Client: Histidine is the signature residue of this site, recurring across its strands and loops. The target is a DUF4160 domain-containing protein from Roseateles chitosanitabidus.

Target sequence: MRDSRTVTVPPEGACRSATIAPESVPTLARLPKSRLVMHRRDHPPPHLHIYANDGDEAIMDIRTLHLIGGAVRPATLQEARVWASQNQALLMSTWRAMHQ

The starting design, a 68-residue helical minibinder: MMTREELDREHERENRKYWREYKRARRAALARAGGRDSEDIEAEVWSIYARPFFPHYERWIRRREALR

Computed backbone of the complex, before any changes:
Amino acid sequence: MRDSRTVTVPPEGACRSATIAPESVPTLARLPKSRLVMHRRDHPPPHLHIYANDGDEAIMDIRTLHLIGGAVRPATLQEARVWASQNQALLMSTWRAMHQ
Amino acid sequence: MMTREELDREHERENRKYWREYKRARRAALARAGGRDSEDIEAEVWSIYARPFFPHYERWIRRREALR
Repeated sequence: MRDSRTVTVPPEGACRSATIAPESVPTLARLPKSRLVMHRRDHPPPHLHIYANDGDEAIMDIRTLHLIGGAVRPATLQEARVWASQNQALLMSTWRAMHQ
Repeated sequence: MMTREELDREHERENRKYWREYKRARRAALARAGGRDSEDIEAEVWSIYARPFFPHYERWIRRREALR
């Protein structure tokens, strides 16, 4: 194991000082088969993006848990729906904070 | 009067049409940006391709929920 020090992170401030928008896109959750993301400039209805590890993508309605668009494999969708159903209040409050 | 199954089939067909175009536009936009994803790319692609689909989705949800 070991030499994690081998990875050199550049002193980044130099090349990104003036032109850098917010770097991190908020990842809501990292699941075994996908990551769930909410974008700051999203538009109604309230939704999140599913970015599957296999390259599939979908957009899911936070309230109904139906896919608004796209497709992901059933296991990926089930995983995302379970997590979203357990966190709907958080998802809605996050959406409202980002979109007023 | 459409059944739930007929509504779902129509929605699936519309989703495939819009989503294919959306993915192509998003992939092209990412390629222009050198592969770096950003919220600006998503917003641009959404306003051109994905936004026209939401009215169909909203109507589908309303009609689907009205059926038992």

Consultant: The structures and binding effects we discuss are all model predictions, not experimental findings. Each step is built on, and compared with, the best design so far, which I call the current lead.

Client: The first step is Y18L, E42R, S47R and A50N. Of these binder residues, only Glu42 on helix 2 has a steady contact, with target His39. Would the set hurt binding?

Consultant: No, it is predicted to help, and it becomes the current lead. The pose shifts: Arg42 lies against target Tyr51 and forms a salt bridge with Glu57, while Arg47 hydrogen-bonds to the backbone of target Arg40. Leu18 has no steady partner, and Asn50 only grazes the target. The arginines plausibly contribute, but this step isolates neither.

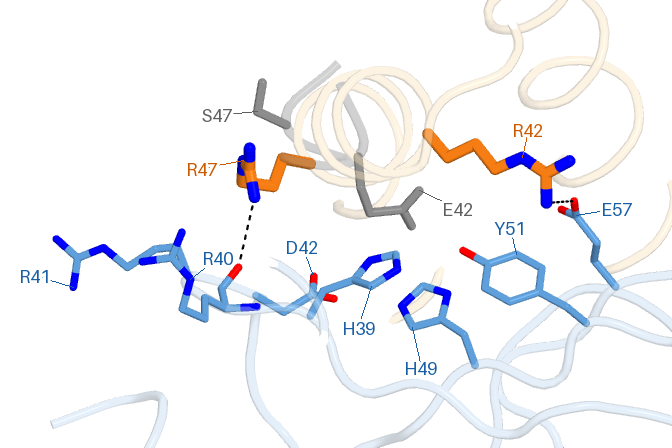
E42R and S47R near target Arg40, Tyr51 and Glu57, with old side chains gray, new ones orange and target residues blue. Only one of the repeated predictions is pictured each time, with dashes for its possible hydrogen bonds; the description keeps to bonds found in a majority of the models.

Client: Binder Tyr57, on helix 2, hydrogen-bonds to target Asp61 and Thr64 and rests against His66, Leu67 and Ile68. Weaker or stronger with Y57S?

Consultant: Much weaker, by prediction. Serine merely brushes target Ile68. It keeps a hydroxyl, but probably lacks both the reach for those bonds and the bulk to cover the loop.

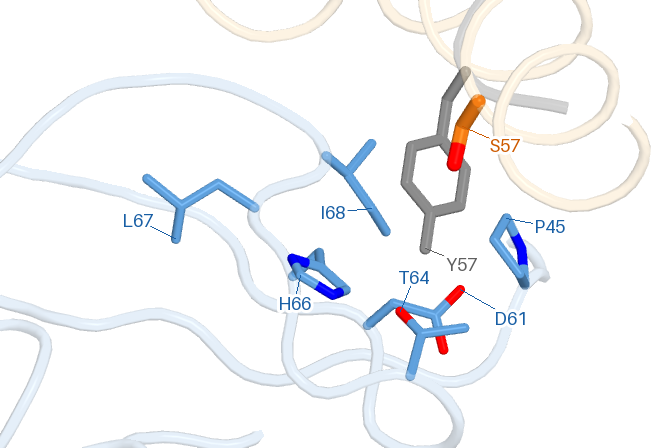
Y57S beside target Asp61, Thr64 and Ile68.

Client: E39T replaces a helix 2 glutamate paired with target Arg35, and Y57R replaces that same tyrosine. Would this variant lose grip?

Consultant: Yes, its grip is expected to loosen. Thr39 hydrogen-bonds to target Arg35 and meets Val25, but Arg57 hardly engages, even with target Asp61 nearby. An opposite charge seems a poor substitute for the ring, though Thr39 may share the cost.

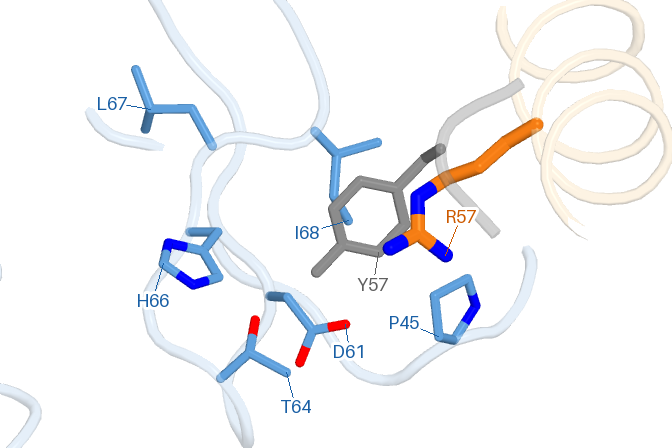
Y57R near target Pro45, Asp61 and Ile68.

Client: On helix 2, Phe54 nestles among target His43, Pro44, Pro45, His47 and Ile68, while Arg64 grazes target His66. If the current lead acquires F54Q and R64N, which way does binding move?

Consultant: Sharply downward, the model predicts, and no reliable bound arrangement emerges. Putting a polar amide into that largely nonpolar patch is the likelier cause.

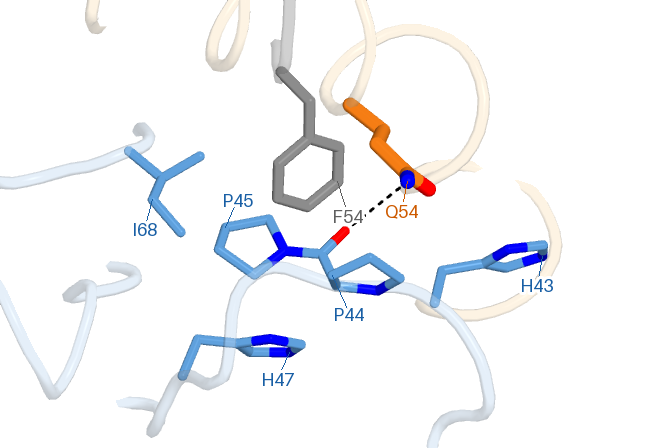
F54Q with target His43, Pro44, Pro45, His47 and Ile68.

Client: Binder Arg62, on helix 2, has no steady target contact. What is the direction of any change with R62A?

Consultant: Essentially no change is predicted, so the current lead stays. Alanine finds no partner either, suggesting this side chain matters little to the interface.

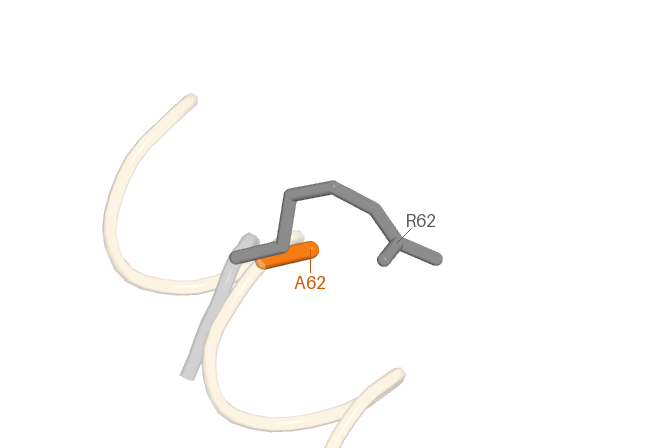
R62A, with no target residue close enough to draw.

Client: Next come R42P, F53K and Y57I. Arg42 contacts target Tyr51 and Glu57, Phe53 covers target Ile68 and Gly69, and Tyr57 bonds to target Asp61 and Thr64. Would these hurt?

Consultant: Yes, they are predicted to hurt badly. The binder cannot be placed with confidence, so there are no contacts to interpret. Proline may disrupt helix 2, and two aromatic rings disappear at once.

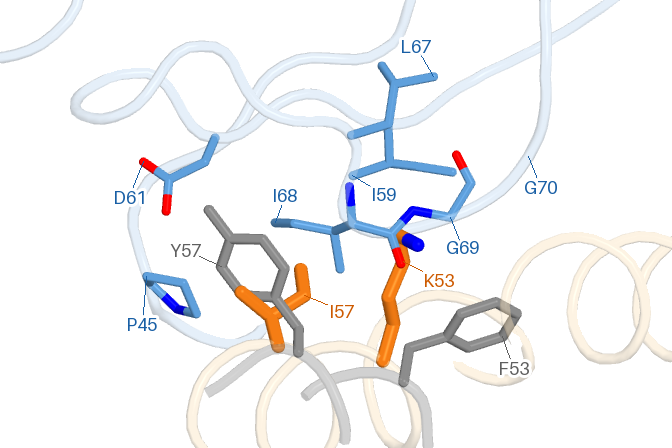
Y57I and F53K laid onto the earlier pose, near target Asp61, Ile68 and Gly69.

Client: E39D shortens the binder acid that pairs with target Arg35. Weaker or stronger?

Consultant: Stronger in the model, and it is carried forward. Asp39 keeps the salt bridge and also fits against target Val25, while binder Trp46 gains a hydrogen bond to target His49. The shorter side chain may allow a snugger fit with the same charge pairing.

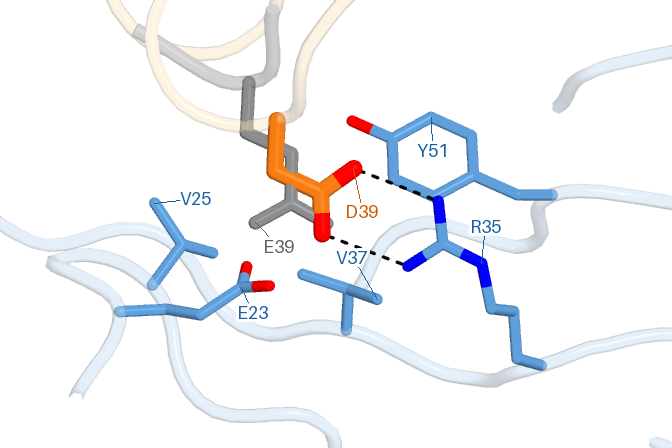
E39D beside target Val25 and Arg35.

Client: On helix 1, Tyr22 just brushes target Glu57 and Lys23 has no steady contact. With Y22D and K23G, would the binder lose grip?

Consultant: Yes, its predicted grip loosens greatly. Neither new residue holds the target, and binder Trp19 loses target Ile59 and Gly69. Glycine and aspartate both tend to destabilize helices, so they may unsettle the support for that tryptophan.

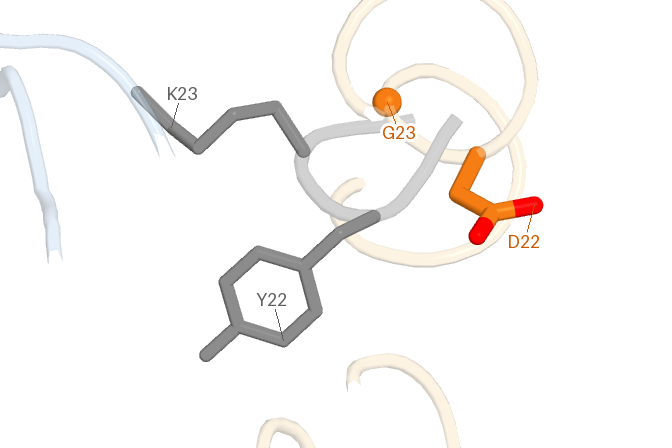
Y22D and K23G, with the old binder laid onto the new pose and no target residue near enough to draw.

Client: Binder Arg26 pairs with target Glu57, Trp46 sits among target His39, His47, His49 and Ile59, and Phe54 covers the target's proline pair. Given R26Q, W46F and F54A, where does binding go?

Consultant: Downward, the predictions say. Gln26 offers a hydrogen bond in place of the salt bridge, Phe46 still packs but lacks tryptophan's hydrogen bonds, and Ala54 scarcely reaches the prolines. Any of these losses could contribute.

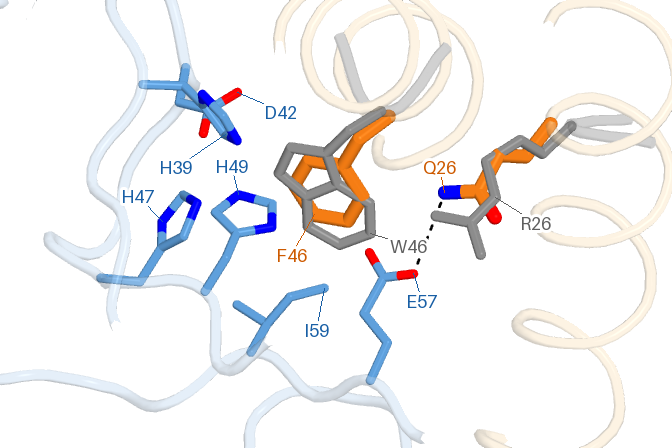
W46F and R26Q with target His47, His49, Glu57 and Ile59.

Client: R26K alters that same helix 1 partner of target Glu57, and I48R a helix 2 residue without steady contacts. Which direction does binding take?

Consultant: Upward: computed binding improves, and both join the current lead. Lys26 keeps the salt bridge, and Arg48 has no steady partner. Binder Arg47 gains a bond to the backbone of target Arg41, but other hydrogen bonds vanish, so the contacts don't clearly explain the gain.

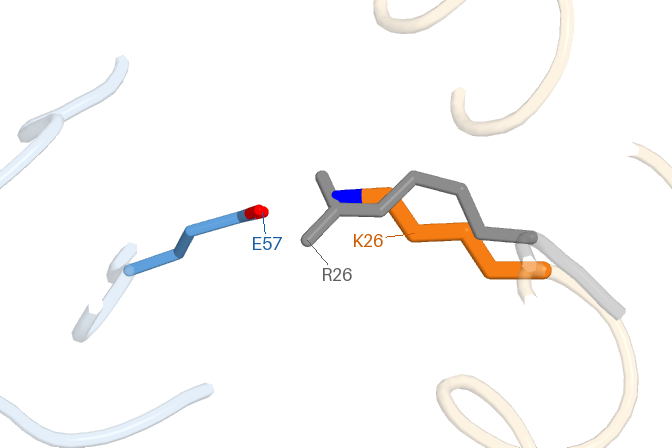
R26K beside target Glu57.

Client: Asn15, on helix 1, touches target Gly69 and bonds to the Gly70 backbone, and binder Phe54 still covers the prolines. Would N15Q with F54M hurt?

Consultant: Yes, it's predicted to hurt. Gln15 bonds to the backbone of target Ile68 instead, and Met54 retains only target Pro45 and Ile68. A flexible chain probably fills this patch less well than a ring, though the two effects are not separated.

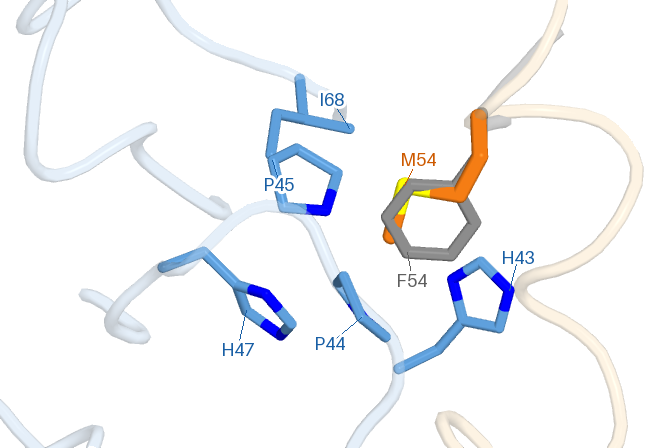
F54M near target Pro44, Pro45 and Ile68.

Client: Binder Arg47 bonds to the backbone of target Arg40 and Arg41, close to the latter's positive charge, and Phe53 rests on target Gly69. Weaker or stronger with R47E and F53W?

Consultant: Weaker, as modelled. Glu47 forms a salt bridge with target Arg41 but gives up the backbone bonds. Trp53 contacts target Ile59 and Gly69, both of which binder Trp19 loses, so the two large rings may compete for one surface.

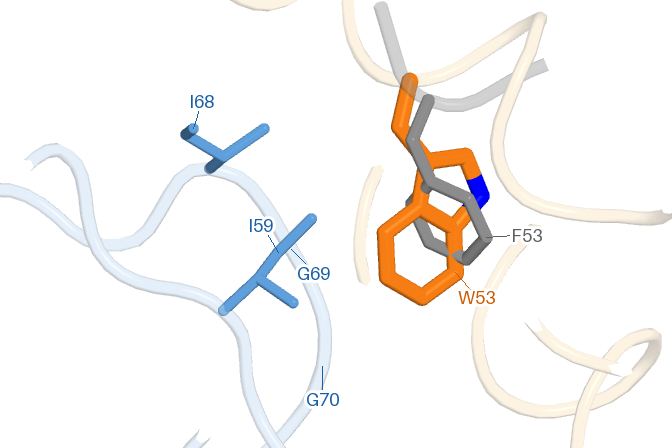
F53W near target Ile59 and Gly69, with the old binder laid onto the new pose.

Client: D39L replaces the partner of target Arg35, and Y57N the tyrosine bonded to target Asp61 and Thr64. Would that variant lose grip?

Consultant: Yes, a large loss is expected. Leu39 meets target Val25, Val37 and Tyr51 but cannot form the salt bridge, while Asn57 engages only target Ile68. The new contacts apparently cannot repay what is lost.

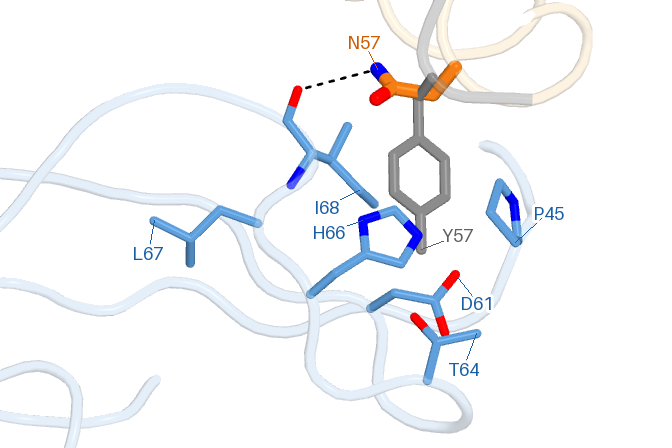
Y57N with target Asp61, Thr64 and Ile68.

Client: Binder Asn50 lightly touches target His43, beside the proline patch under binder Phe54. Suppose the current lead takes N50P and F54L: which way does binding move?

Consultant: Steeply downward, by prediction. Pro50 has no steady contact, and Leu54 only skims the patch. Proline may distort helix 2, and leucine, although hydrophobic, lacks phenylalanine's broad face.

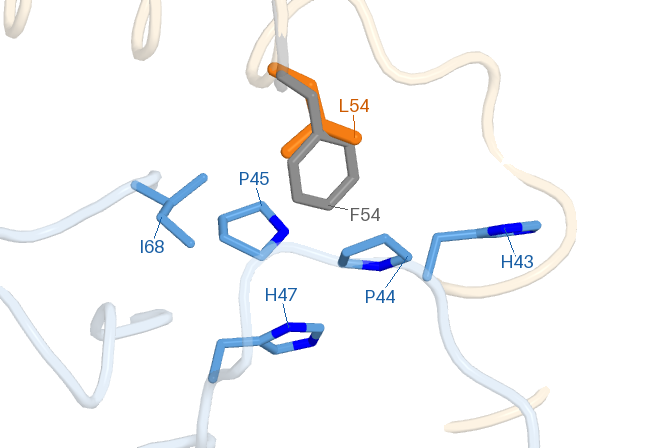
F54L beside target Pro44, Pro45 and Ile68.

Client: On helix 2, Trp46 bonds to target His47 and lies against His39, His49 and Ile59, while Ile61 touches target His66. What direction for W46Y with I61S?

Consultant: Downward: modelled binding deteriorates. Tyr46 keeps those partners and adds target Asp42, but Ser61 loses its contact and binder Trp19 slips off target Ile59 and Gly69. The cost may therefore lie away from position 46.

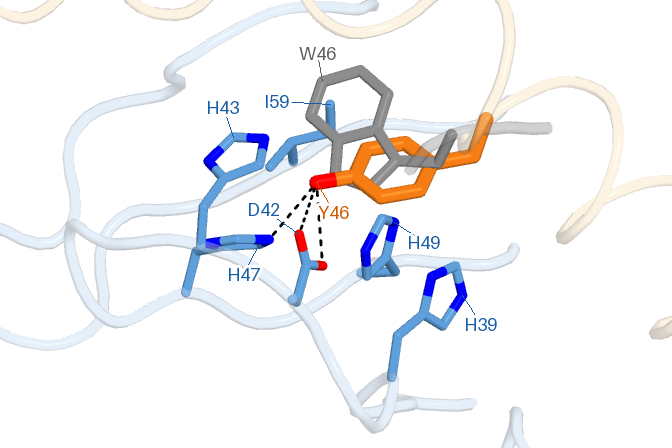
W46Y among target Asp42, His47, His49 and Ile59.

Client: Binder Arg42 now rests on target Tyr51, near the like charge of target Arg35. Would reverting it with R42E hurt?

Consultant: Yes, it's predicted to hurt a great deal. Glu42 loses the tyrosine contact and sits near target Glu57. Repulsion between the acids, together with lost packing, is the likely reason.

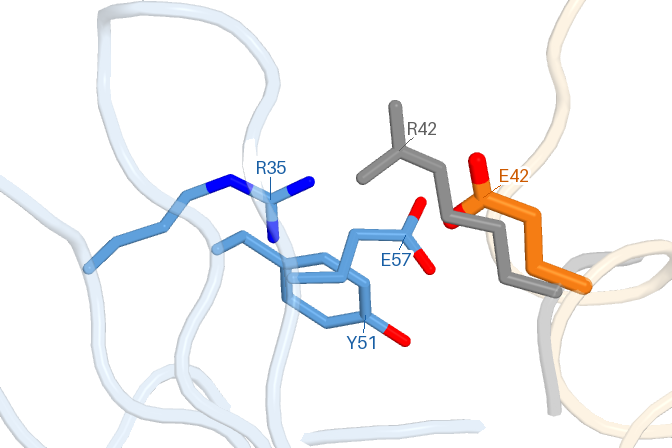
R42E with target Arg35, Tyr51 and Glu57.

Client: His11, on helix 1, grazes target Leu67, while binder Ser38 and Tyr49 have no steady contacts. Weaker or stronger with H11F, S38A and Y49M?

Consultant: Stronger, the model says, and all three are kept. Phe11 only brushes target Leu67 and Ile68, and the others still lack partners. Binder Tyr22 now bonds to target Glu57, and Asn15 to the backbone of target Ile68. The benefit may be indirect, and no single substitution can claim it.

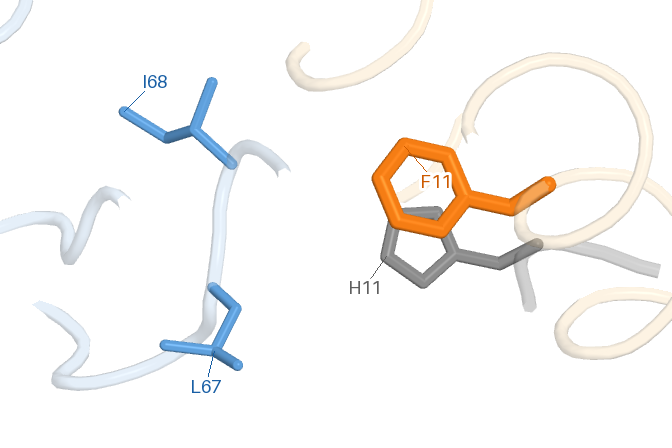
H11F near target Leu67 and Ile68.

Client: R42I, W46N and Y57F change the binder residues that meet target Tyr51, His47 and Asp61, respectively. Would this variant lose grip?

Consultant: Yes, its computed grip falls sharply, and no dependable pose remains. Losing a charge, a large ring and a hydroxyl together could explain that, but it cannot tell us what the hydroxyl alone is worth.

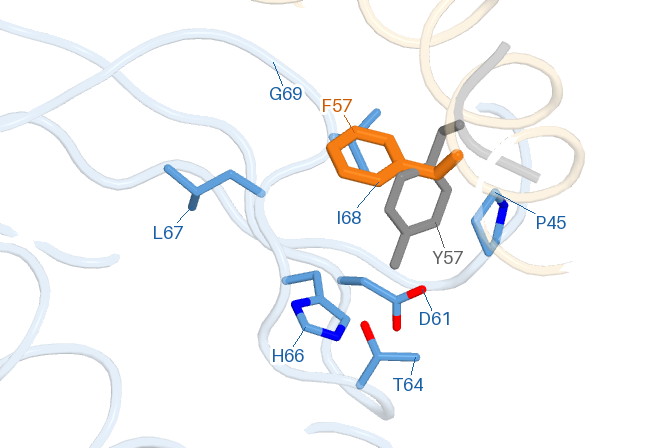
Y57F laid onto the earlier pose, near target Asp61, Thr64 and Ile68.

Client: Which design comes out best overall?

Consultant: The one carrying H11F, Y18L, R26K, S38A, E39D, E42R, S47R, I48R, Y49M and A50N. It is predicted to bind far better than the start, with a confidently modelled interface.

Its sequence: MMTREELDREFERENRKLWREYKRAKRAALARAGGRDADDIRAEVWRRMNRPFFPHYERWIRRREALR

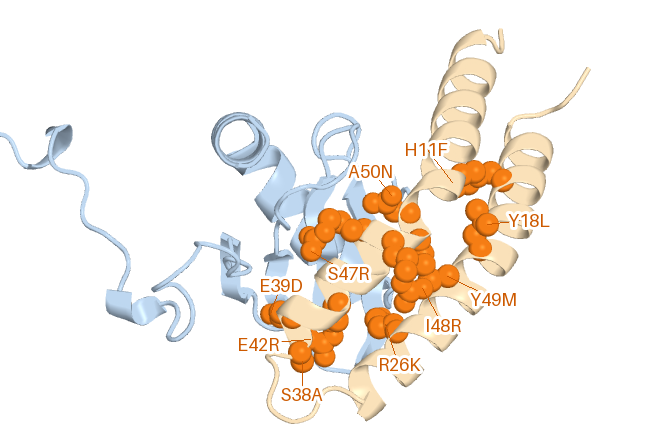
The final complex, with the target pale blue, the binder pale orange and side chains that differ from the start as orange spheres.

Client: So what does this target want from a binder?

Consultant: The predictions favor a row of aromatic side chains along helix 2. Tyr57 has the most direct support, combining ring packing on the target's His66 to Ile68 loop with hydrogen bonds to Asp61 and Thr64. Phe54 covers target Pro44 and Pro45, and Trp46 meets target His47, His49 and Ile59. Every variant replacing either fares worse, though always with other substitutions present.

Around that row, the predictions favor a short acid at binder position 39 for target Arg35, arginine at 42 against target Tyr51, and a long hydrogen-bond donor at 47 for the backbone of target Arg40. On helix 1, the best design keeps Trp19 over target Ile59 and Gly69, Asn15 on the loop backbone, and Tyr22 and a positive residue at 26 facing target Glu57.

They argue against an acid at binder position 42 and against small or nonaromatic residues at 54 and 57. More tentatively, they also disfavor proline or glycine within the helices, and extra bulk at 53 that could displace Trp19.